# Changing a minibinder against a bacterial phosphoribosyltransferase domain-containing protein

Target sequence: MKYYSYDSFKTDTNRLLLEIKEFEPEALVGIARGGLTLSHAVVEGLNVRNIQTLSTQLYDKTQKREALCIKGFCEFENIQRVLVIDDIADSGDTLKAIIKMLRTKHPKVEFKTATLFYKKTSVYKPDFWINEADDWIDFFWERDFKSN

Starting binder: GEEEREERIEGARFMIRVLEWEQAHVQFMIDEFIEENPELDDDDEEELDFLYYLRGDVQAELESARARLAAAQ

Computed backbone of the complex, before any changes:
């Protein structure tokens, strides 16, 4: 497990913002909860006021069925470009499912995706990413601020 | 050292901003869910319970971040 410090996050986010700026997103969708730290930094860095959230939940583990359920609601009236943000594309299932749903419901909107980390084995490759992950990442916001 | 202390302070301050935003957002989701579902069925109650749990989790993390900032100053 590799600790990912605030200083590393700050450096990587500044690099990511340069690439994201060229896309000129008009709204952001942060994938809760893991993607919300990066999403907030992008809000501050690009001054994009329209930020919305989605989350995913495994359906009913007690019933021996597991399905990825997308929670939340997004509106994009008069919006052409949307950036979807998560911390890492690990399996890629979350990003793949969310992008498919968003494009189906909002066919006139251009969606791109951004993460800090990407695993080569992910079934979905983000449009913008900084680091390739080959180990578990221990993000400072998960490690530093959780109570015992 | 001093650089490590400054990183802890800056990181804690940043996370307080994130968590305060998240706290407001979770409360908004709760308020909207109740307004849109005036007659809660069992599935609605389960969703609302999850939102309350999330609110508590965010509050605990916010308290932790504030304590960490105070300890570093």
């Amino acid at each position: 497990m590799k600790y990912y410090s605030y200083d590393s996050f700050k450096t990587d986010t500044n690099r990511l913002l340069l690439e994201i700026k060229e896309f000129e997103p008009e709204a952001l969708v942060g994938i809760a909860r893991g993607g919300l730290t990066l999403s907030h930094a992008v809000v501050e860095g690009l001054n994009v006021r329209n930020i919305q959230t989605l989350s995913t939940q495994l359906y009913d583990k007690t019933q021996k069925r597991e399905a990825l359920c997308i929670k939340g609601f997004c509106e994009f009236e008069n919006i052409q470009r949307v950036l979807v943000i998560d911390d890492i594309a690990d399996s890629g299932d979350t990003l793949k499912a969310i992008i498919k749903m968003l494009r189906t419901k909002h066919p006139k909107v251009e969606f791109k995706t951004a993460t800090l980390f990407y695993k080569k084995t992910s079934v979905y490759k983000p449009d913008f990413w900084i680091n390739e992950a080959d180990d578990w990442i221990d993000f400072f916001w998960e490690r530093d601020f959780k109570s015992n | 050292g001093e650089e490590e202390r400054e990183e802890r302070i800056e990181g804690a301050r940043f996370m307080i901003r994130v968590l305060e935003w998240e706290q407001a957002h979770v409360q908004f989701m709760i308020d909207e869910f109740i307004e849109e579902n005036p007659e809660l069925d069992d599935d609605d109650e389960e969703e609302l319970d999850f939102l309350y749990y999330l609110r508590g989790d965010v509050q605990a993390e916010l308290e932790s971040a504030r304590a960490r900032l105070a300890a570093a100053q």

All structures and binding effects here are model predictions, and experiments might show something different.

## E47->T

In the binder's second helix, E47 rests against the target's K71 and forms a salt bridge with it. With threonine in its place, the modelled interface deteriorates sharply.

T47 still hydrogen bonds to K71, but the charge pairing is gone, and elsewhere the binder's E22 stops packing against the target's R33. Losing the salt bridge may matter in this design, though it is an uncertain explanation for so large a drop. The starting binder remains the reference, the best design so far.

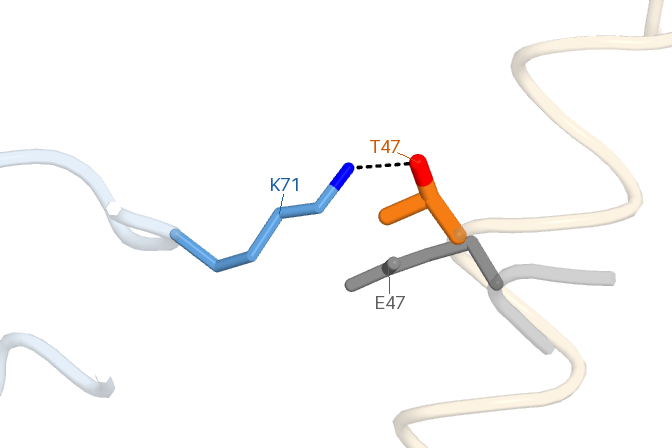
The E47->T change beside target K71, with the old side chain in gray, the new one in orange and the target in blue. Each close-up shows one of several predicted models, with close polar atoms joined by dashes; the text goes by what most predictions agree on, which may be fewer bonds.

## E36->H, L51->F, L54->M and S64->V

Neither E36 in the binder's first helix nor L51 in its second has a steady target contact. L54 leans on the target's R33, while S64 touches target F145 and hydrogen bonds to its backbone. Together, the changes are predicted to be beneficial, and this variant becomes the reference.

V64 gives up the hydrogen bond but packs against both F145 and S147. M54 stays on R33, F51 grazes K71, and H36 makes no lasting contact. The binder's unchanged F50 also settles against target S55, Q57 and K71. Better nonpolar packing plausibly helps, but no single change can take the credit.

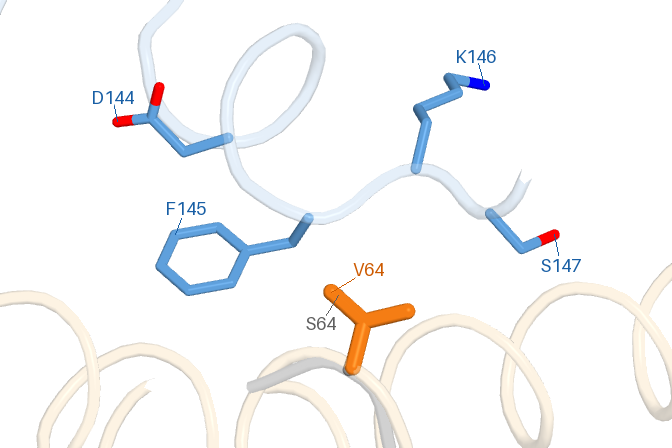
S64->V beside target D144, F145, K146 and S147.

## F14->M, L19->Y, E22->S and M54->F

In the first helix, F14 nestles among the target's Y6, F9, T37, A41 and F140. L19 brushes target R33, and E22 forms a salt bridge with that arginine while touching L36. M54 meets R33 from the second helix. By the model, this variant is far less likely to bind, so the reference stays.

M14 retains only Y6 and F9, S22 loses the salt bridge, and Y19 just reaches W141. The binder's R17 also loses its salt bridge to target E44. F54 spreads across A32, R33, L36 and T53, apparently without making up for these losses. The poorly filled pocket at position 14 is one suspect among several.

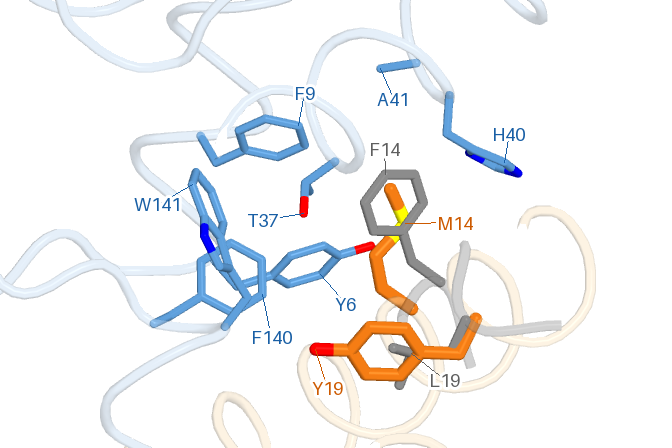
F14->M and L19->Y with target Y6, F9, T37, H40, A41, F140 and W141.

## E7->M

Near the start of the first helix, E7 lies against the target's Y6 and D7. It hydrogen bonds to the D7 backbone, but also brings two negative charges close together. Methionine here is predicted to be neutral, and is not kept.

M7 preserves the packing while removing both the repulsion and the hydrogen bond. Those effects may cancel, or both may be small.

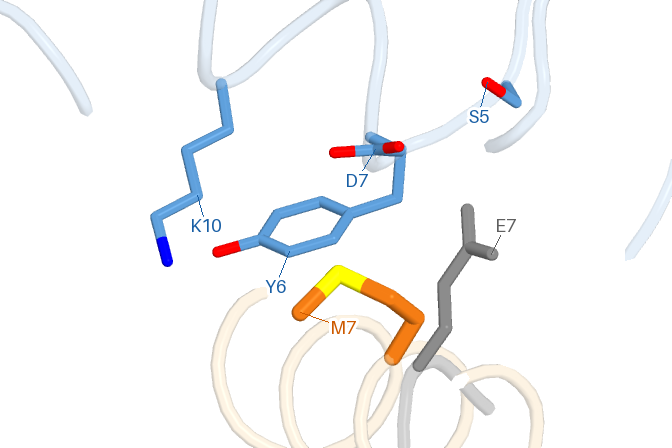
E7->M near target S5, Y6, D7 and K10.

## E7->K, G11->T, F50->Y and D57->E

The binder's E7 sits by the like-charged target D7, and G11 has only a glancing contact with Y6 and F145. In the second helix, F50 covers target S55, Q57 and K71, while D57 skims R33. The modelled interface holds about level, leaving the reference as it is.

K7 forms a salt bridge with D7, and T11 fills space against Y6, F140 and F145. However, Y50 keeps just a faint contact with Q57, and E57 gets no better hold on R33. Gains in the first helix may be offset by the lost packing at position 50.

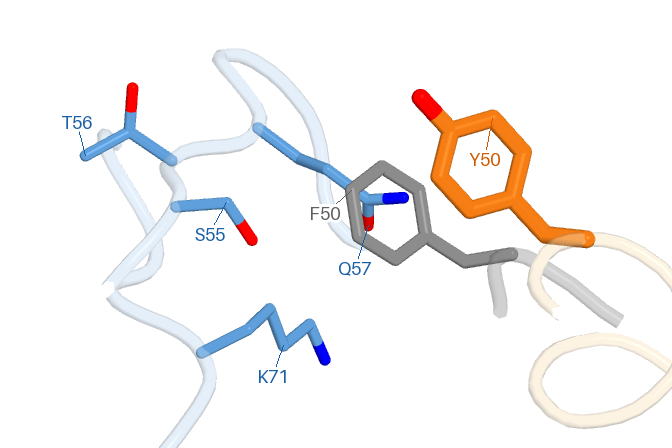
F50->Y with target S55, T56, Q57 and K71.

## V58->A

V58, in the binder's second helix, packs against the target's R33. Trimming it to alanine is predicted to be deleterious, and valine stays.

A58 hardly reaches the arginine, and the binder's W21 and H25 both stop packing on target T53. Valine may help seat the helices against the target. Its R33 contact is unlikely to be the whole story, since that also disappears in the two preceding neutral variants.

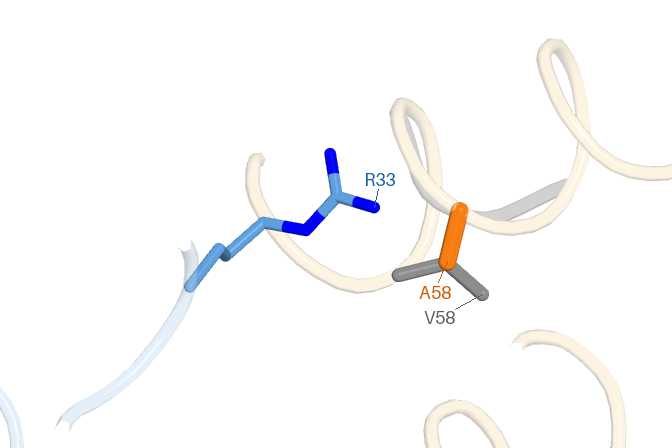
V58->A next to target R33.

## F14->W

This change puts a larger ring system where the binder's F14 meets target Y6, F9, T37, A41 and F140. The modelled interface deteriorates severely, so the reference keeps phenylalanine.

W14 touches most of the same residues, but trades T37 for H40. The binder's V18 also comes away from T37, and W21 from T53. Tryptophan may be too bulky to sit here without disturbing the helix. Together with the earlier methionine variant, this suggests a pocket suited to phenylalanine's size and shape.

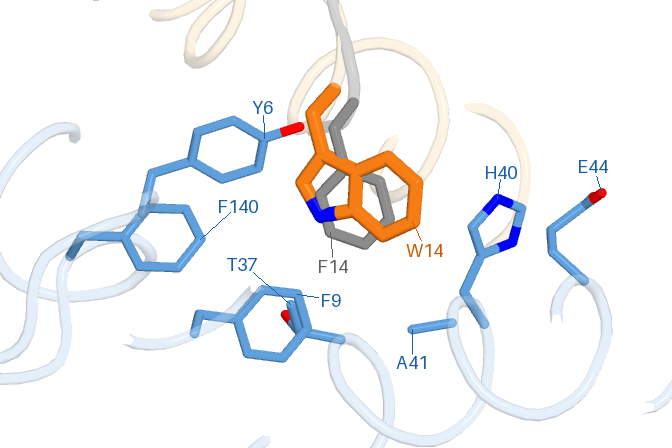
F14->W among target Y6, F9, T37, H40, A41, E44 and F140.

## E61->D

From the second helix, E61 forms salt bridges with the target's R33 and K146. Aspartate keeps the charge on a side chain one carbon shorter. This variant is more likely to bind, by the model, and becomes the new reference.

D61 retains the R33 salt bridge and packs against K146 without pairing with its charge. It adds hydrogen bonds to both the backbone and side chain of S147, so the shorter reach probably suits this target loop. Elsewhere, the binder's F51 settles onto target K71, and E47 exchanges its K71 salt bridge for a hydrogen bond to the G72 backbone.

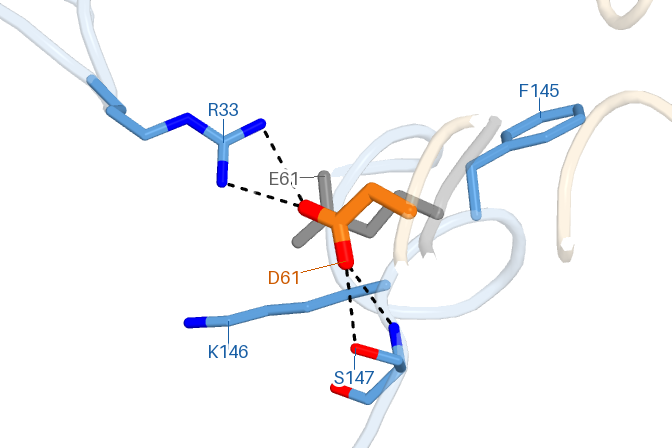
E61->D with target R33, F145, K146 and S147.

## D57->E

The binder's D57, a helical turn from D61, makes only slight contact with target R33. Lengthening it to glutamate leaves the modelled interface essentially unchanged, and the change is dropped.

E57 remains at the fringe of the arginine. With binder E22 and D61 already paired to R33, another acid may have little to add.

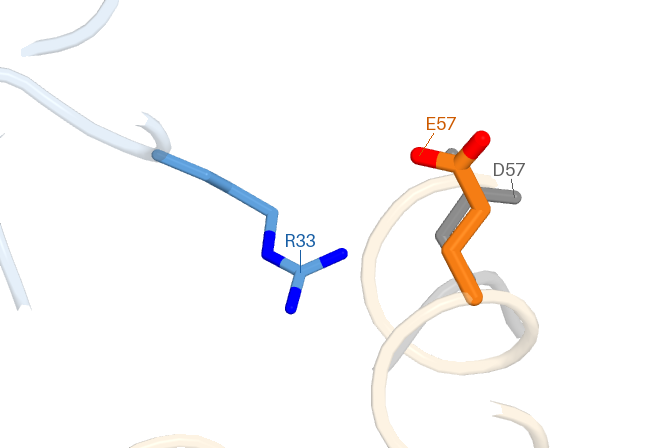
D57->E near target R33.

## D61->A

Alanine replaces the binder aspartate that pairs with target R33, touches K146 and hydrogen bonds to S147. By the model, the result is less likely to bind, and D61 stays.

A61 loses all those interactions and merely brushes F145. The comparison of alanine, glutamate and aspartate suggests that this position benefits from a negative charge, especially one placed to reach S147 as well.

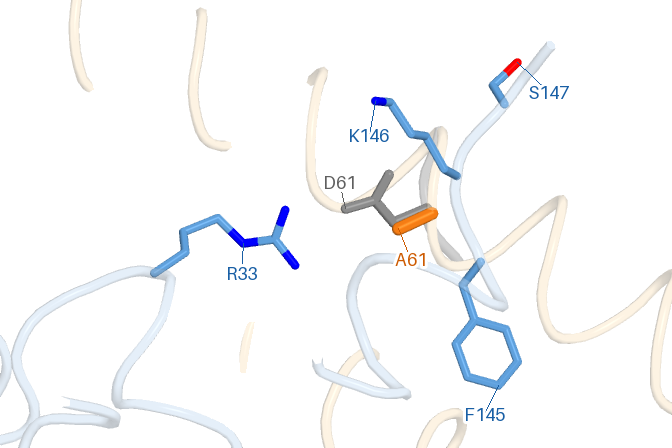
D61->A with target R33, F145, K146 and S147.

## E32->Q

Late in the first helix, the binder's E32 rests on the target's F73. Swapping the acid for an amide is predicted to be neutral, so the reference stands.

Q32 lies against F73 too, suggesting that this contact depends little on charge. Binder W21 loses its T53 packing here at no evident cost, a reason not to blame that loss alone in other variants.

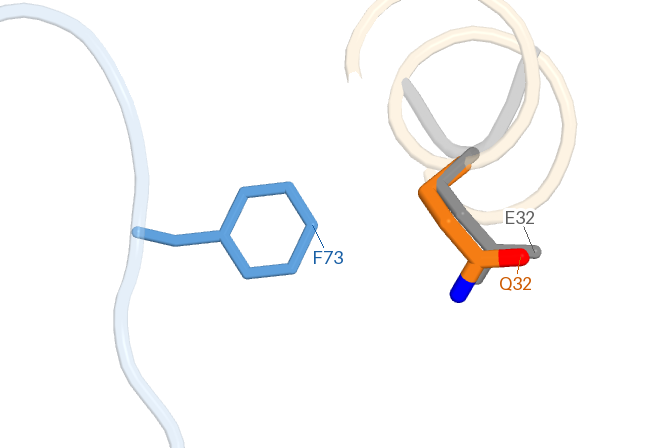
E32->Q beside target F73.

## E7->K

Lysine now appears on its own at binder position 7, replacing the glutamate that hydrogen bonds to the backbone of target D7 close to its negative charge. The variant is about as likely to bind as the reference, by the model, and is not carried forward.

K7 turns the repulsion into a salt bridge but loses the hydrogen bond. Charge pairs exposed to water often contribute little, which may be the case here.

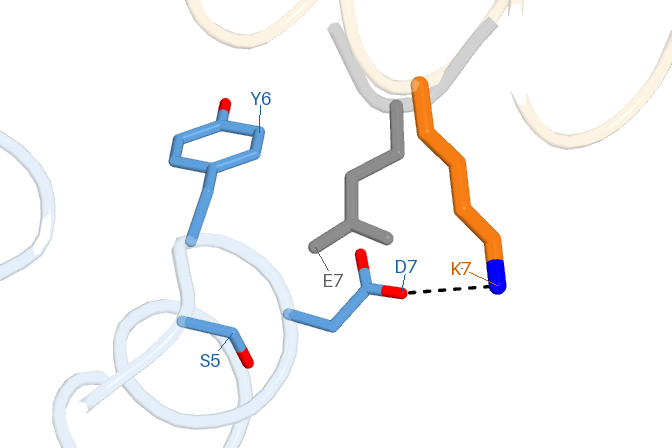
E7->K near target S5, Y6 and D7.

## E7->L, F51->Y, V58->K and R68->I

The binder's E7 contacts target D7. Along the second helix, F51 lies on target K71 and G72, V58 on R33, and R68 on D144 and F145, with a hydrogen bond to the D144 backbone. The combination is predicted to be strongly deleterious and is discarded.

L7 packs against Y6 and D7, but Y51 and K58 have no stable target contact, and I68 keeps only F145. The salt bridge from binder E22 to R33 also breaks. Lysine at 58 may be repelled by that arginine, although the changes cannot be separated. L7 seems a less likely cause, given the tolerance for methionine and lysine there.

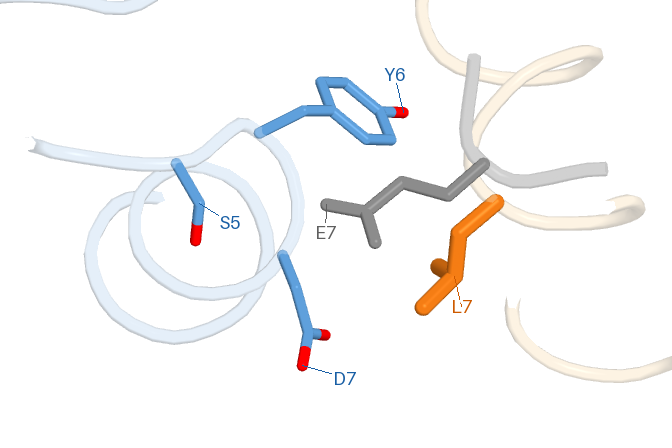
E7->L near target S5, Y6 and D7.

## R68->Q

Near the binder's C-terminus, R68 packs against target D144 and F145 and hydrogen bonds to the D144 backbone. With glutamine, the modelled interface neither improves nor deteriorates appreciably, and arginine is retained.

Q68 preserves the hydrogen bond and the F145 contact. A hydrogen bond donor seems to be enough here, even without a positive charge.

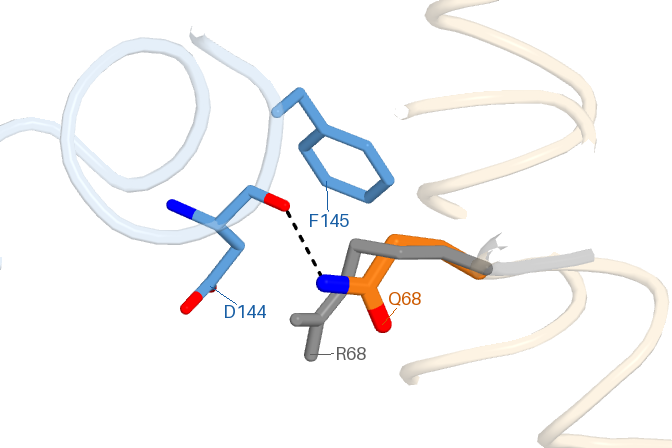
R68->Q beside target D144 and F145.

## E22->Q

In the first helix, E22 touches target L36 and forms a salt bridge with R33. Removing its charge is predicted to be neutral, and the reference is unchanged.

Q22 still packs on L36 and now hydrogen bonds to R33. Glutamine has almost the same reach as glutamate, which probably lets it do much the same job.

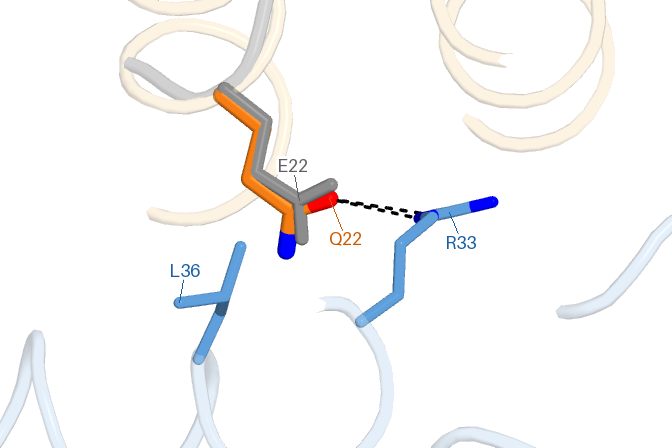
E22->Q with target R33 and L36.

## E47->S

In the current reference, the binder's E47 lies against target K71 and hydrogen bonds to the G72 backbone. Serine makes no real difference to predicted binding and is not adopted.

S47 hydrogen bonds to K71, as threonine does in the first variant, yet the outcomes are very different. This reference has no E47 salt bridge left to lose, and its F50 and F51 both pack against K71. That context may explain the tolerance, though threonine's branched shape could also matter.

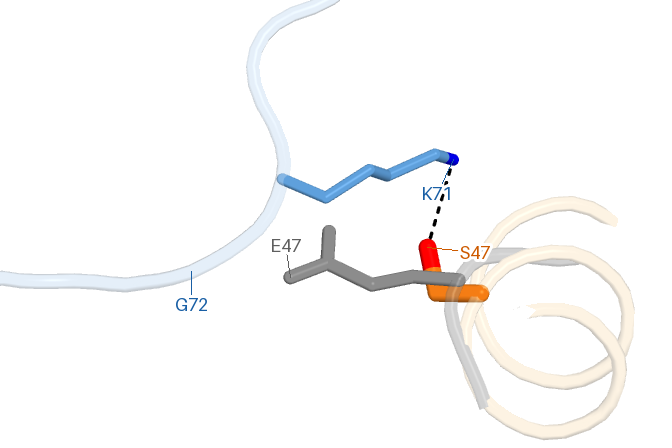
E47->S beside target K71 and G72.

## The final design and what this target wants

The best design overall carries E36->H, L51->F, L54->M, S64->V and E61->D. It is far more likely to bind than the starting binder, by the model, and its interface is predicted with confidence.

Final binder: GEEEREERIEGARFMIRVLEWEQAHVQFMIDEFIEHNPELDDDDEEELDFFYYMRGDVQADLEVARARLAAAQ

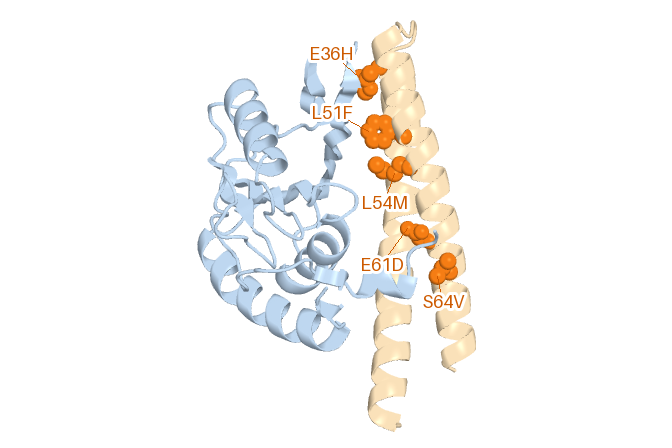
The final complex, with the target in pale blue, the binder in pale orange and the side chains that differ from the start as orange spheres.

In the binder's first helix, the predictions favor phenylalanine at 14, against target Y6, F9, T37 and A41. Around it, binder M15 meets target F140, W141 and F145, W21 lies across L36, H40, I51 and T53, and R17 pairs with E44. M15, R17 and W21 are never varied, so their importance is inferred from contacts alone.

Around target R33, the predictions favor a short acid at binder position 61 that also reaches S147, valine at 58, and glutamate or glutamine at 22. The best design also has phenylalanines at 50 and 51 against target K71, methionine at 54 on R33, and valine at 64 on F145, though their individual contributions are unresolved. Arginine or glutamine at 68 supplies a hydrogen bond to the D144 backbone.

Binder positions 7, 32 and 57 appear tolerant of the single changes tried, while position 47 may depend on its surroundings. The predictions argue against tryptophan at 14, alanine at 58 or 61, and threonine at 47 in the starting design. More tentatively, they discourage methionine at 14 and a positive charge at 58, next to the target's R33.